# Refining a minibinder against a Bacteroidota transposase-like protein

The starting design was an 87-residue helical minibinder that lay across a largely helical surface of its target, a transposase IS200-like domain-containing protein from Bacteroidota.

Target sequence: MTTTHIPLEFESYYHIYNRGINRCDLFRESKDYKHFLRLYEKYIEPIADTFAWVLMPNHFHLLIRIKSEKEIGIYKNLNSDGAKDSVRFQTKPNGNLSESEGPDRVGIKKPNPTKHFSHLFNAYAKYINKKYQRTGSLFEHPFRRKRVEDETYLRTLVLYIHNNPIHHNFTDMAVDYPWSSYLTCISVKPTKLQKNEVIGWFDDEANFKFMHQQHVDFMKLEEWLDI

Starting binder sequence: MEEEIERVKEKIEEVLERREEKGDNAEFFRQLRRIVRNTKRVSNLIFWLFILDLKINGKPDLALFKAIRGKDPEEALKRALEILDKL

Folding the sequences together gives this model.
């Protein structure tokens, strides 16, 4: 189902994507990409595991799995600017201390993953509007979300996401585009990206790289993915 | 189940060997054959078959692949053999 209002259910995989209103650019310089990624860490990492992402000048794609309700745990209500306490819990190393505390100690609000995305988009739109002297909406509404229920779709989507910059003529090779998870997948540096699981979907890193070099018809991939 | 997996692998390898000998995209077919030999999961075999069909036909039978997507592994392998008979 590809409805734009489907719920983001716990433990389910989603293709999340959106575009600038009237195809406007979302990112104009490196600082904009970095700011979006920082807000993503603040608002989305507390409620989802990330498997693949790409930030293109006027659109983005994500492959995520919503965390279990237990993993998300109990966060204090977001204040009017949207995630201060949630970010604080997320940024603790080794840090699930708040999960051991139980509901009795804190006023309880159930996790709402869709609201976390709204906070991300609202915060980023504020940044862009202020920086570039814009008013009005930045993103098309509502953001697109598609539940992913099969592993062939997952693998195909990873290829699509990482090769999106090639398809749009920003680079000749996925390794040369700085704003995608491809570089993270092939790096030895520690990461919160679920790269070992992603690579395992292709059996190993050699197969992963090989499949990313196969530039199949991108329009056919979009048809398969219902994009 | 292991017997059905190996039967599908054998059929895929037969397709790949024919194409590997014919020239165009020979390196792709050679590498995919190596990958198929080492594949252990049904879902990966189905994915490799999808990529193969896309490469060969440019317009795979999406209805057929969508019909086996997310299915029980035994049913998926049975349908995979039907796809391979057409390649």
């Amino acid at each position: 189902m590809t409805t734009t209002h489907i719920p983001l259910e716990f433990e389910s995989y989603y293709h999340i994507y959106n575009r600038g209103i009237n195809r406007c650019d979302l990112f104009r310089e490196s600082k904009d990409y970095k700011h979006f990624l920082r807000l993503y860490e603040k608002y989305i990492e507390p409620i989802a595991d990330t498997f693949a992402w790409v930030l293109m000048p006027n659109h983005f794609h994500l492959l995520i799995r919503i965390k279990s309700e237990k993993e998300i745990g109990i966060y204090k209500n977001l204040n009017s600017d949207g995630a201060k306490d949630s970010v604080r819990f997320q940024t603790k190393p080794n840090g699930n201390l708040s999960e051991s505390e139980g509901p009795d100690r804190v006023g309880i609000k159930k996790p709402n993953p869709t609201k976390h995305f709204s906070h991300l988009f609202n915060a980023y739109a504020k940044y862009i509007n202020k920086k570039y002297q814009r008013t009005g909406s930045l993103f098309e509404h509502p953001f697109r979300r598609k539940r992913v229920e099969d592993e062939t779709y997952l693998r195909t989507l990873v290829l699509y996401i990482h090769n999106n910059p090639i398809h749009h003529n920003f680079t000749d090779m996925a390794v040369d585009y700085p704003w995608s998870s491809y570089l993270t997948c092939i790096s030895v540096k520690p990461t919160k990206l679920q790269k070992n699981e992603v690579i395992g979907w292709f059996d190993d890193e050699a197969n992963f790289k090989f499949m990313h070099q196969q530039h199949v018809d991108f329009m056919k991939l979009e048809e398969w993915l219902d994009i | 189940m292991e017997e059905e997996i190996e039967r599908v692998k054998e059929k895929i390898e037969e397709v790949l060997e024919r194409r590997e000998e014919k020239g165009d995209n020979a390196e792709f077919f050679r590498q995919l054959r190596r990958i198929v030999r080492n594949t252990k999961r049904v879902s990966n075999l189905i994915f490799w078959l999808f990529i193969l069909d896309l490469k060969i036909n440019g317009k795979p039978d999406l209805a057929l692949f969508k019909a086996i997507r997310g299915k029980d592994p035994e049913e998926a392998l049975k349908r995979a053999l039907e796809i391979l008979d057409k390649l």

Residues numbered 149 or higher here belong to the target, and the rest to the binder. The binder's third helix formed the center of the interface, setting Phe47, Trp48 and Ile51 against a hydrophobic patch around Phe202 and Met211. Its second helix covered Phe210, and its fourth covered Trp224.

All structures and binding changes were predicted computationally, and none was confirmed by measurement. Each variant was made from, and compared with, the best design so far.

## Variant 1

The mutations were Asn44 to Trp, Leu54 to Asp, Lys55 to Glu and Gly70 to Asn. Asn44 had hydrogen-bonded to Arg155 and Asp203, and Leu54 had rested on Val216 and Lys220; the other two only grazed the target.

The bottom line was far poorer predicted binding. No reliable bound arrangement emerged. Lost hydrogen bonds and a charge at a hydrophobic contact were both plausible causes.

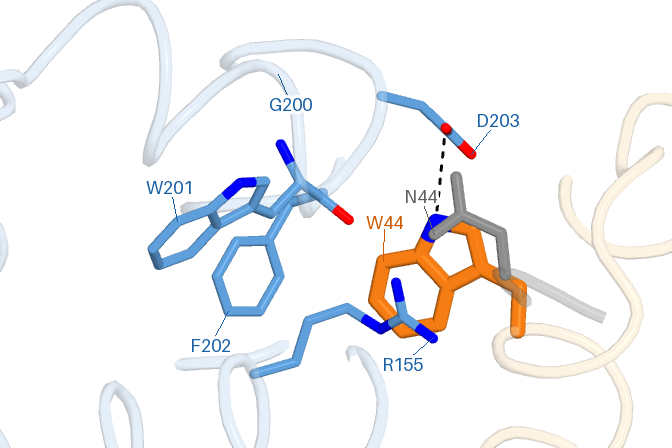
Asn44 to Trp near Arg155 and Asp203, with the old side chain gray, the new one orange and target residues blue. Dashes in these pictures mark polar contacts in a single prediction; the text goes by what most predictions agree on, which may be fewer bonds.

## Variant 2

Ser43, which hydrogen-bonded to Glu151 and Arg155, was mutated to Asp.

Introduced into this binder, the mutation was a predicted setback. Asp43 made a backbone hydrogen bond to Arg155 but placed its negative charge beside Glu151. Repulsion may have outweighed a new salt bridge between Arg41 and Glu151.

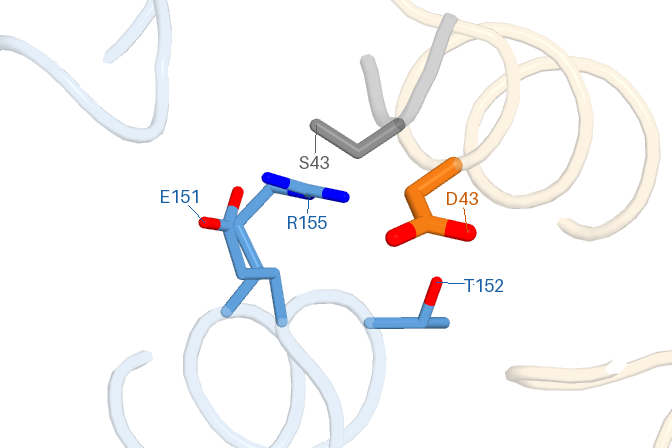
Ser43 to Asp beside Glu151 and Arg155.

## Variant 3

Phe65, which lay against Trp224, was mutated to Lys.

The predicted affinity roughly equaled that of the starting design, which was retained. Lys65 still touched Trp224, hydrogen-bonded to its backbone and formed a salt bridge with Asp226. Leu62 and Lys66 lost their packing against Trp224, perhaps canceling those gains.

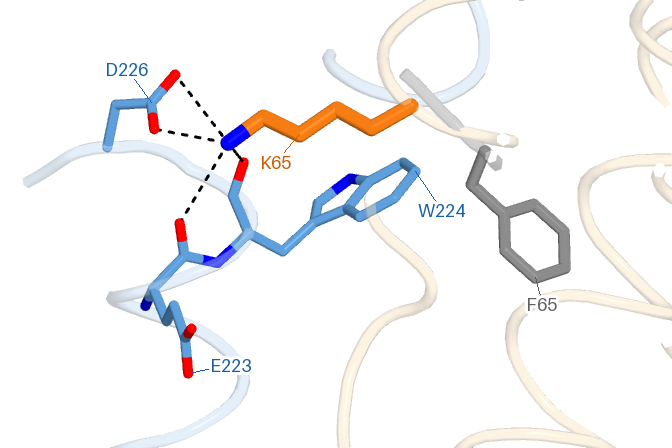
Phe65 to Lys with Trp224 and Asp226.

## Variant 4

Arg41 to Trp was paired with Lys66 to Tyr. Arg41 had hydrogen-bonded to the Gly200 backbone, while Lys66 had touched Trp224 and paired with Asp226.

The net result was much poorer predicted binding, and the binder could not be placed with confidence. Removing two positive charges may have suited this acid-rich surface badly.

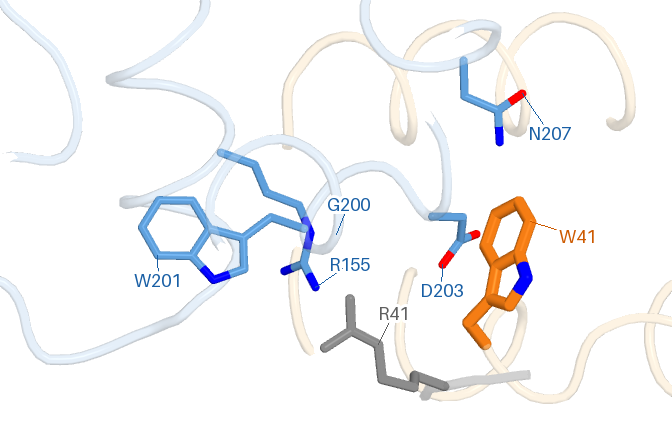
Arg41 to Trp near Arg155 and Gly200, with the variant laid onto the earlier pose.

## Variant 5

This variant combined Leu32 to Gln, Arg41 to Gln, Arg69 to Tyr and Gly70 to Ile. Arg41 had bonded to Gly200, and Arg69 had touched Trp224 and formed a salt bridge with Asp150. The others made marginal contact.

Together, the mutations were a large setback for predicted binding. No dependable complex was obtained, so blaming the lost arginines remained a conjecture.

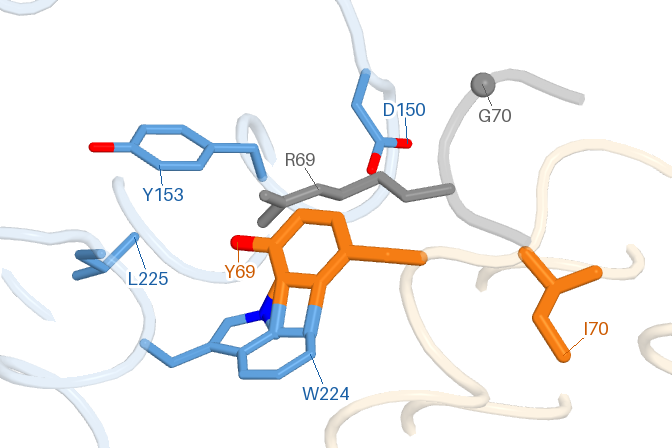
Arg69 to Tyr and Gly70 to Ile near Asp150 and Trp224.

## Variant 6

The mutations were Phe28 to Ile, Leu32 to Phe, Ser43 to Asp and Trp48 to Tyr. Phe28 had covered Phe210 and Gln214, Leu32 had brushed Phe210, Ser43 had bonded to Glu151 and Arg155, and Trp48 had rested on Phe202 and Met211.

The predicted affinity exceeded that of the starting design, and all four were carried forward. Phe32 took over the contacts of position 28 and added Met211. Tyr48 kept Met211 while hydrogen-bonding to Asp203 and the Phe202 backbone. These gains may have outweighed Asp43, unfavorable alone, but no single mutation could be credited.

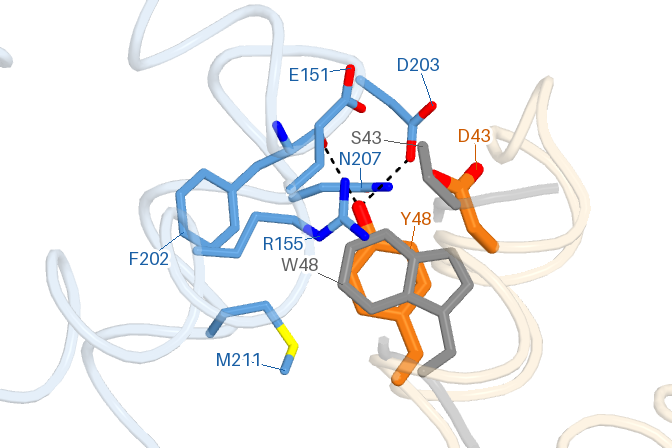
Trp48 to Tyr and Ser43 to Asp with Glu151, Phe202, Asp203 and Met211.

## Variant 7

Phe50, then in contact with Trp224, was mutated to Leu.

On balance, predicted binding was about the same, and the mutation was not kept. Leu50 only grazed Thr152, suggesting that an aromatic ring was dispensable here.

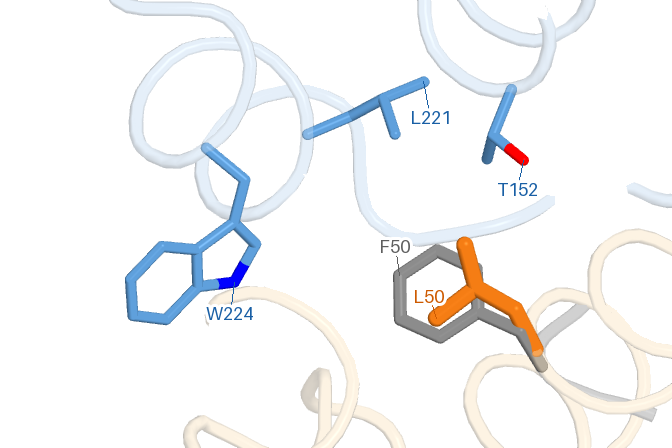
Phe50 to Leu near Thr152 and Trp224.

## Variant 8

Ile35 to Val came with Thr39 to Ser, Tyr48 to Trp and Asp72 to Gly. Ile35 had contacted Asn207 and Phe210, and Tyr48 had bonded to Phe202 and Asp203. Thr39 made slight contact and Asp72 none that lasted.

In this binder, the set was a major predicted setback. Val35 and Trp48 still packed against the target, but the tyrosine's hydrogen bonds were gone. That loss may have contributed, as may added loop flexibility from Gly72.

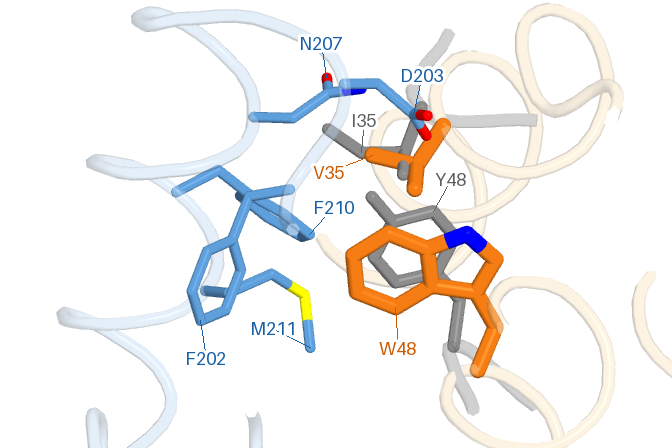
Tyr48 to Trp and Ile35 to Val with Phe202, Asp203 and Phe210.

## Variant 9

Ile35 to Val and Tyr48 to Trp recurred, now with Gln31 to Arg and Lys40 to Asn. Gln31 had touched Phe210, and the Lys40 backbone had bonded to Asp203.

The computed affinity fell far behind that of the best design so far, with no trustworthy placement of the binder. The two recurring mutations were suspects, although neither was isolated.

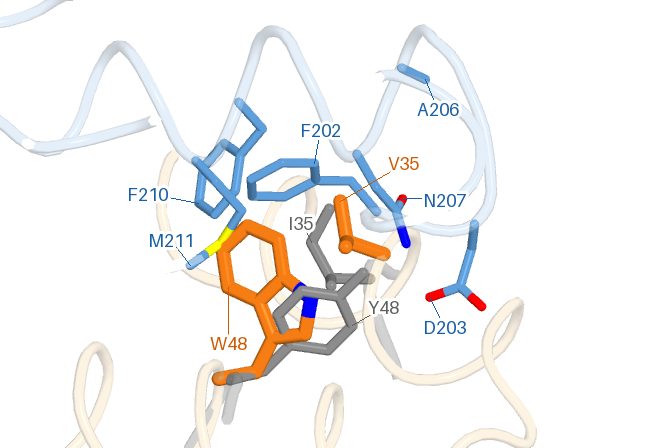
Tyr48 to Trp and Ile35 to Val near Asp203 and Phe210, with the variant laid onto the earlier pose.

## Variant 10

Ile51, which touched only Met211, was mutated to Tyr.

The bottom line was improved predicted binding, and Tyr51 was kept. It reached Leu159, Met211, Gln214 and Val216 and hydrogen-bonded to the Gln214 backbone. The larger side chain probably filled hydrophobic space that isoleucine had left open, while finding a polar partner at the edge.

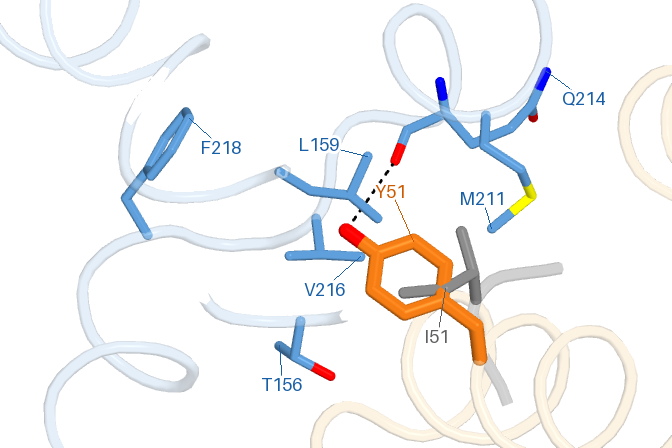
Ile51 to Tyr among Leu159, Met211, Gln214 and Val216.

## Variant 11

The mutations were Phe32 to Thr, Tyr48 to Trp, Lys55 to Thr and Phe65 to His. Phe32 had contacted Met211 and Gln214; Tyr48 had bonded to Phe202, Asp203 and Asn207; Lys55 had lain along Gln214 through Val216; and Phe65 had touched Asp150 and Trp224.

Introduced together, they were a severe setback for predicted binding. No convincing complex formed, possibly because much of the interface was disturbed at once.

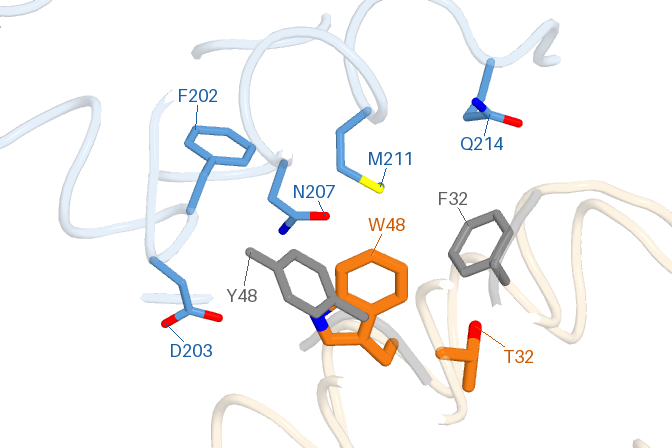
Tyr48 to Trp and Phe32 to Thr near Asp203, Met211 and Gln214.

## Variant 12

Phe50, now resting on Thr152 and Trp224, was mutated to Asn.

The expected affinity trailed that of the best design so far. Asn50 made no lasting target contact, suggesting that a small amide replaced the hydrophobic packing poorly.

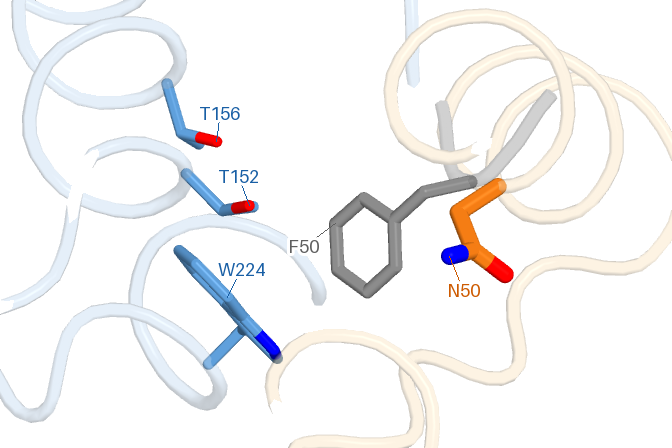
Phe50 to Asn near Thr152 and Trp224.

## Variant 13

Phe65 to Lys was combined with Lys71 to His. Phe65 had contacted Asp150 and Trp224, whereas Lys71 had scarcely reached Glu151.

The outcome was better predicted binding, and both were carried forward. Lys65 stayed on Trp224, while His71 lay against Asp150 and hydrogen-bonded to the Glu149 backbone. This new loop contact was a plausible explanation, since Lys65 had earlier been neutral, but neither mutation was tried alone in this background.

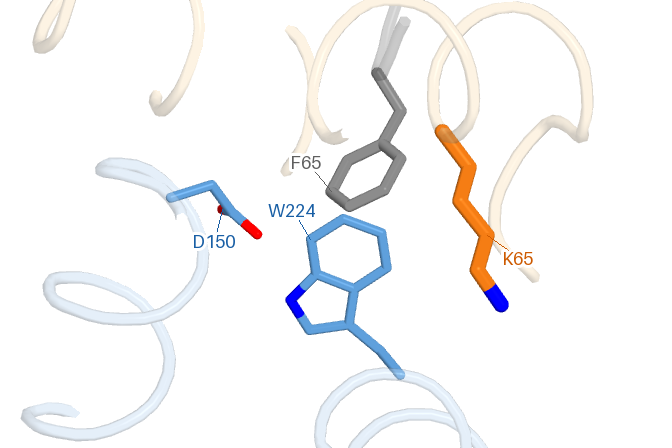
Phe65 to Lys with Asp150 and Trp224.

## Variant 14

This variant carried Ile28 to Ala, Ile46 to Leu, Tyr48 to Leu and Phe50 to Lys. Both isoleucines had been peripheral. Tyr48 had engaged Phe202, Asp203 and Met211, and Phe50 had touched Thr152 and Trp224.

In this binder, the combination was a large predicted setback. The binder shifted, with Leu48 meeting Phe210 and Lys50 pairing with Glu222. Losing two central rings may have loosened the original seating.

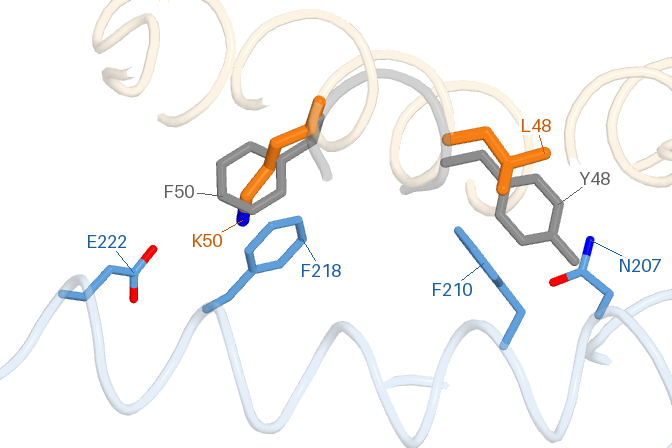
Tyr48 to Leu and Phe50 to Lys near Phe210 and Glu222, with the old binder laid onto the new pose.

## Variant 15

The mutations were Phe47 to Ser, Tyr48 to Arg, Leu54 to Met and Arg69 to Ile. Phe47 had nestled among Arg155, Thr156, Leu159, Phe202 and Met211, sharing the last two with Tyr48. Leu54 had touched Val216, and Arg69 had bridged Asp150 and Trp224.

The predicted affinity was far below that of the best design so far. No reliable arrangement was found, plausibly because polar side chains now faced the hydrophobic center.

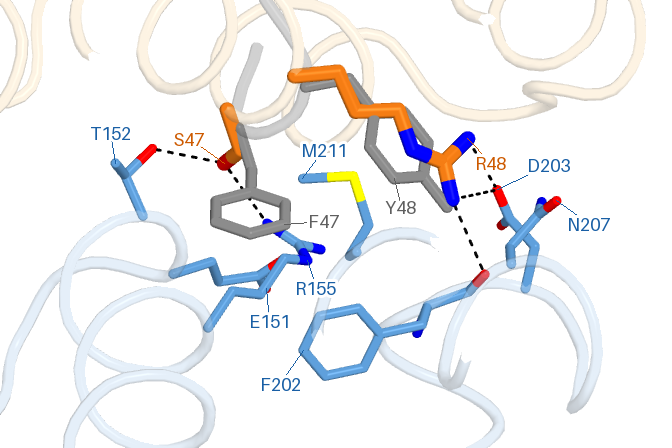
Phe47 to Ser and Tyr48 to Arg near Arg155, Phe202 and Met211.

## Variant 16

Ile28 to Phe accompanied Phe50 to Asn. Ile28 had brushed Gln214, and Phe50 had rested on Thr152 and Trp224.

Overall, predicted binding was essentially unaffected, and neither was kept. Phe28 reached Phe210 and His215, while Asn50 retained both neighbors and hydrogen-bonded to Trp224. The added ring may have offset the one removed.

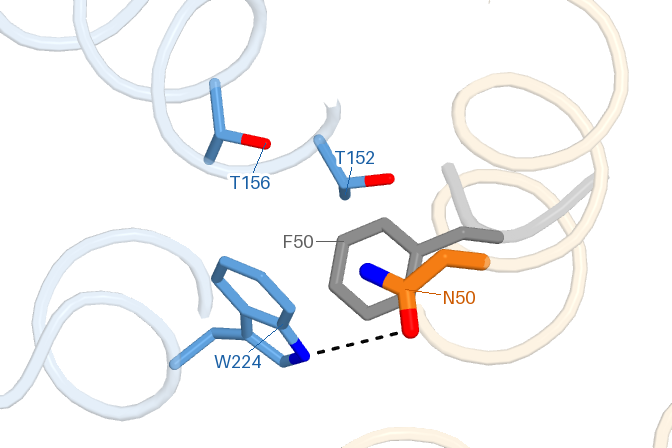
Phe50 to Asn with Thr152, Thr156 and Trp224.

## Variant 17

Phe50 to Asn was then made alone, again replacing the ring against Thr152 and Trp224.

By itself, it was a setback for predicted binding. Asn50 only skimmed Trp224, supporting the inference that Phe28 had compensated in the preceding variant.

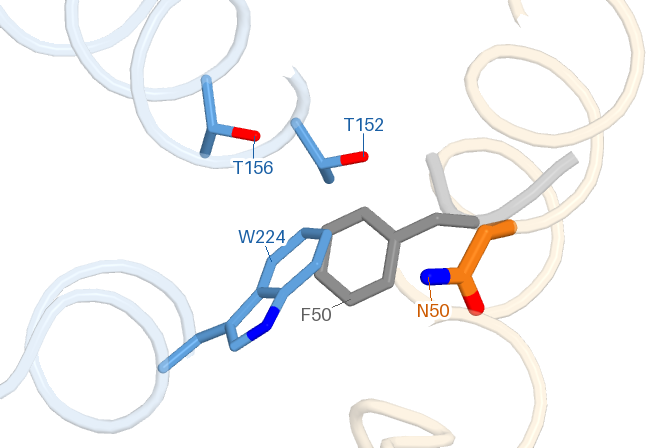
Phe50 to Asn beside Thr152 and Trp224.

## Variant 18

The mutations were Ile12 to Thr, Gln31 to Arg, Gly58 to Phe and His71 to Lys. Ile12 had no stable target contact, Gln31 touched Phe210, Gly58 grazed Lys220, and His71 engaged Glu149 and Asp150.

The computed affinity trailed that of the best design so far by a wide margin. Arg31 and Lys71 preserved their predecessors' contacts, and changes elsewhere were mixed, so the contacts did not explain the result.

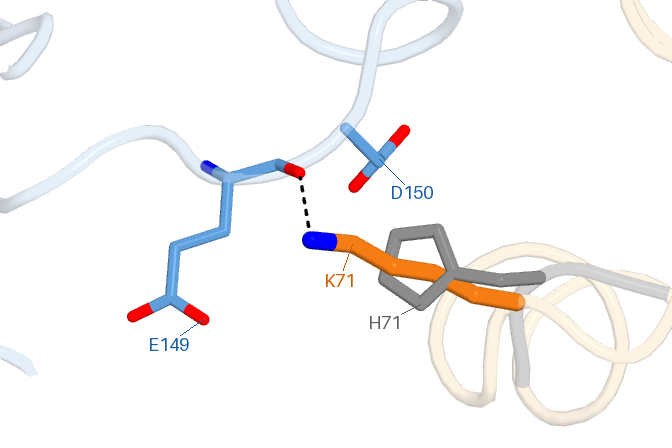
His71 to Lys with Glu149 and Asp150.

## The resulting design and the target's preferences

The best design overall was variant 13, predicted to bind far better than the start. It carried Phe28 to Ile, Leu32 to Phe, Ser43 to Asp, Trp48 to Tyr, Ile51 to Tyr, Phe65 to Lys and Lys71 to His.

Final binder sequence: MEEEIERVKEKIEEVLERREEKGDNAEIFRQFRRIVRNTKRVDNLIFYLFYLDLKINGKPDLALKKAIRGHDPEEALKRALEILDKL

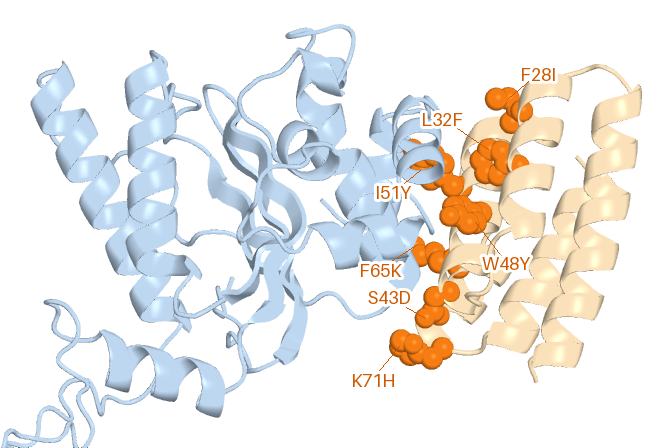
The final complex, with the target pale blue, the binder pale orange and mutated side chains as orange spheres.

The predictions favored an aromatic cluster around target Met211: Phe at binder positions 32 and 47, and Tyr at 48 and 51, where packing came with hydrogen bonds to the target backbone. Tyr51 had the clearest individual support. Position 50 preferred a hydrophobic side chain, Phe or Leu, while 65 accepted Phe or Lys against Trp224. Around this center, the favored design held polar contacts through Arg41, Asn44, Lys55, Arg69 and His71.

The predictions argued against Asn50, or Asp43 beside Glu151, without compensating changes. Every variant that replaced Tyr48, Arg41 or Arg69 also fared far worse, although always alongside other mutations, so keeping those three was the cautious choice.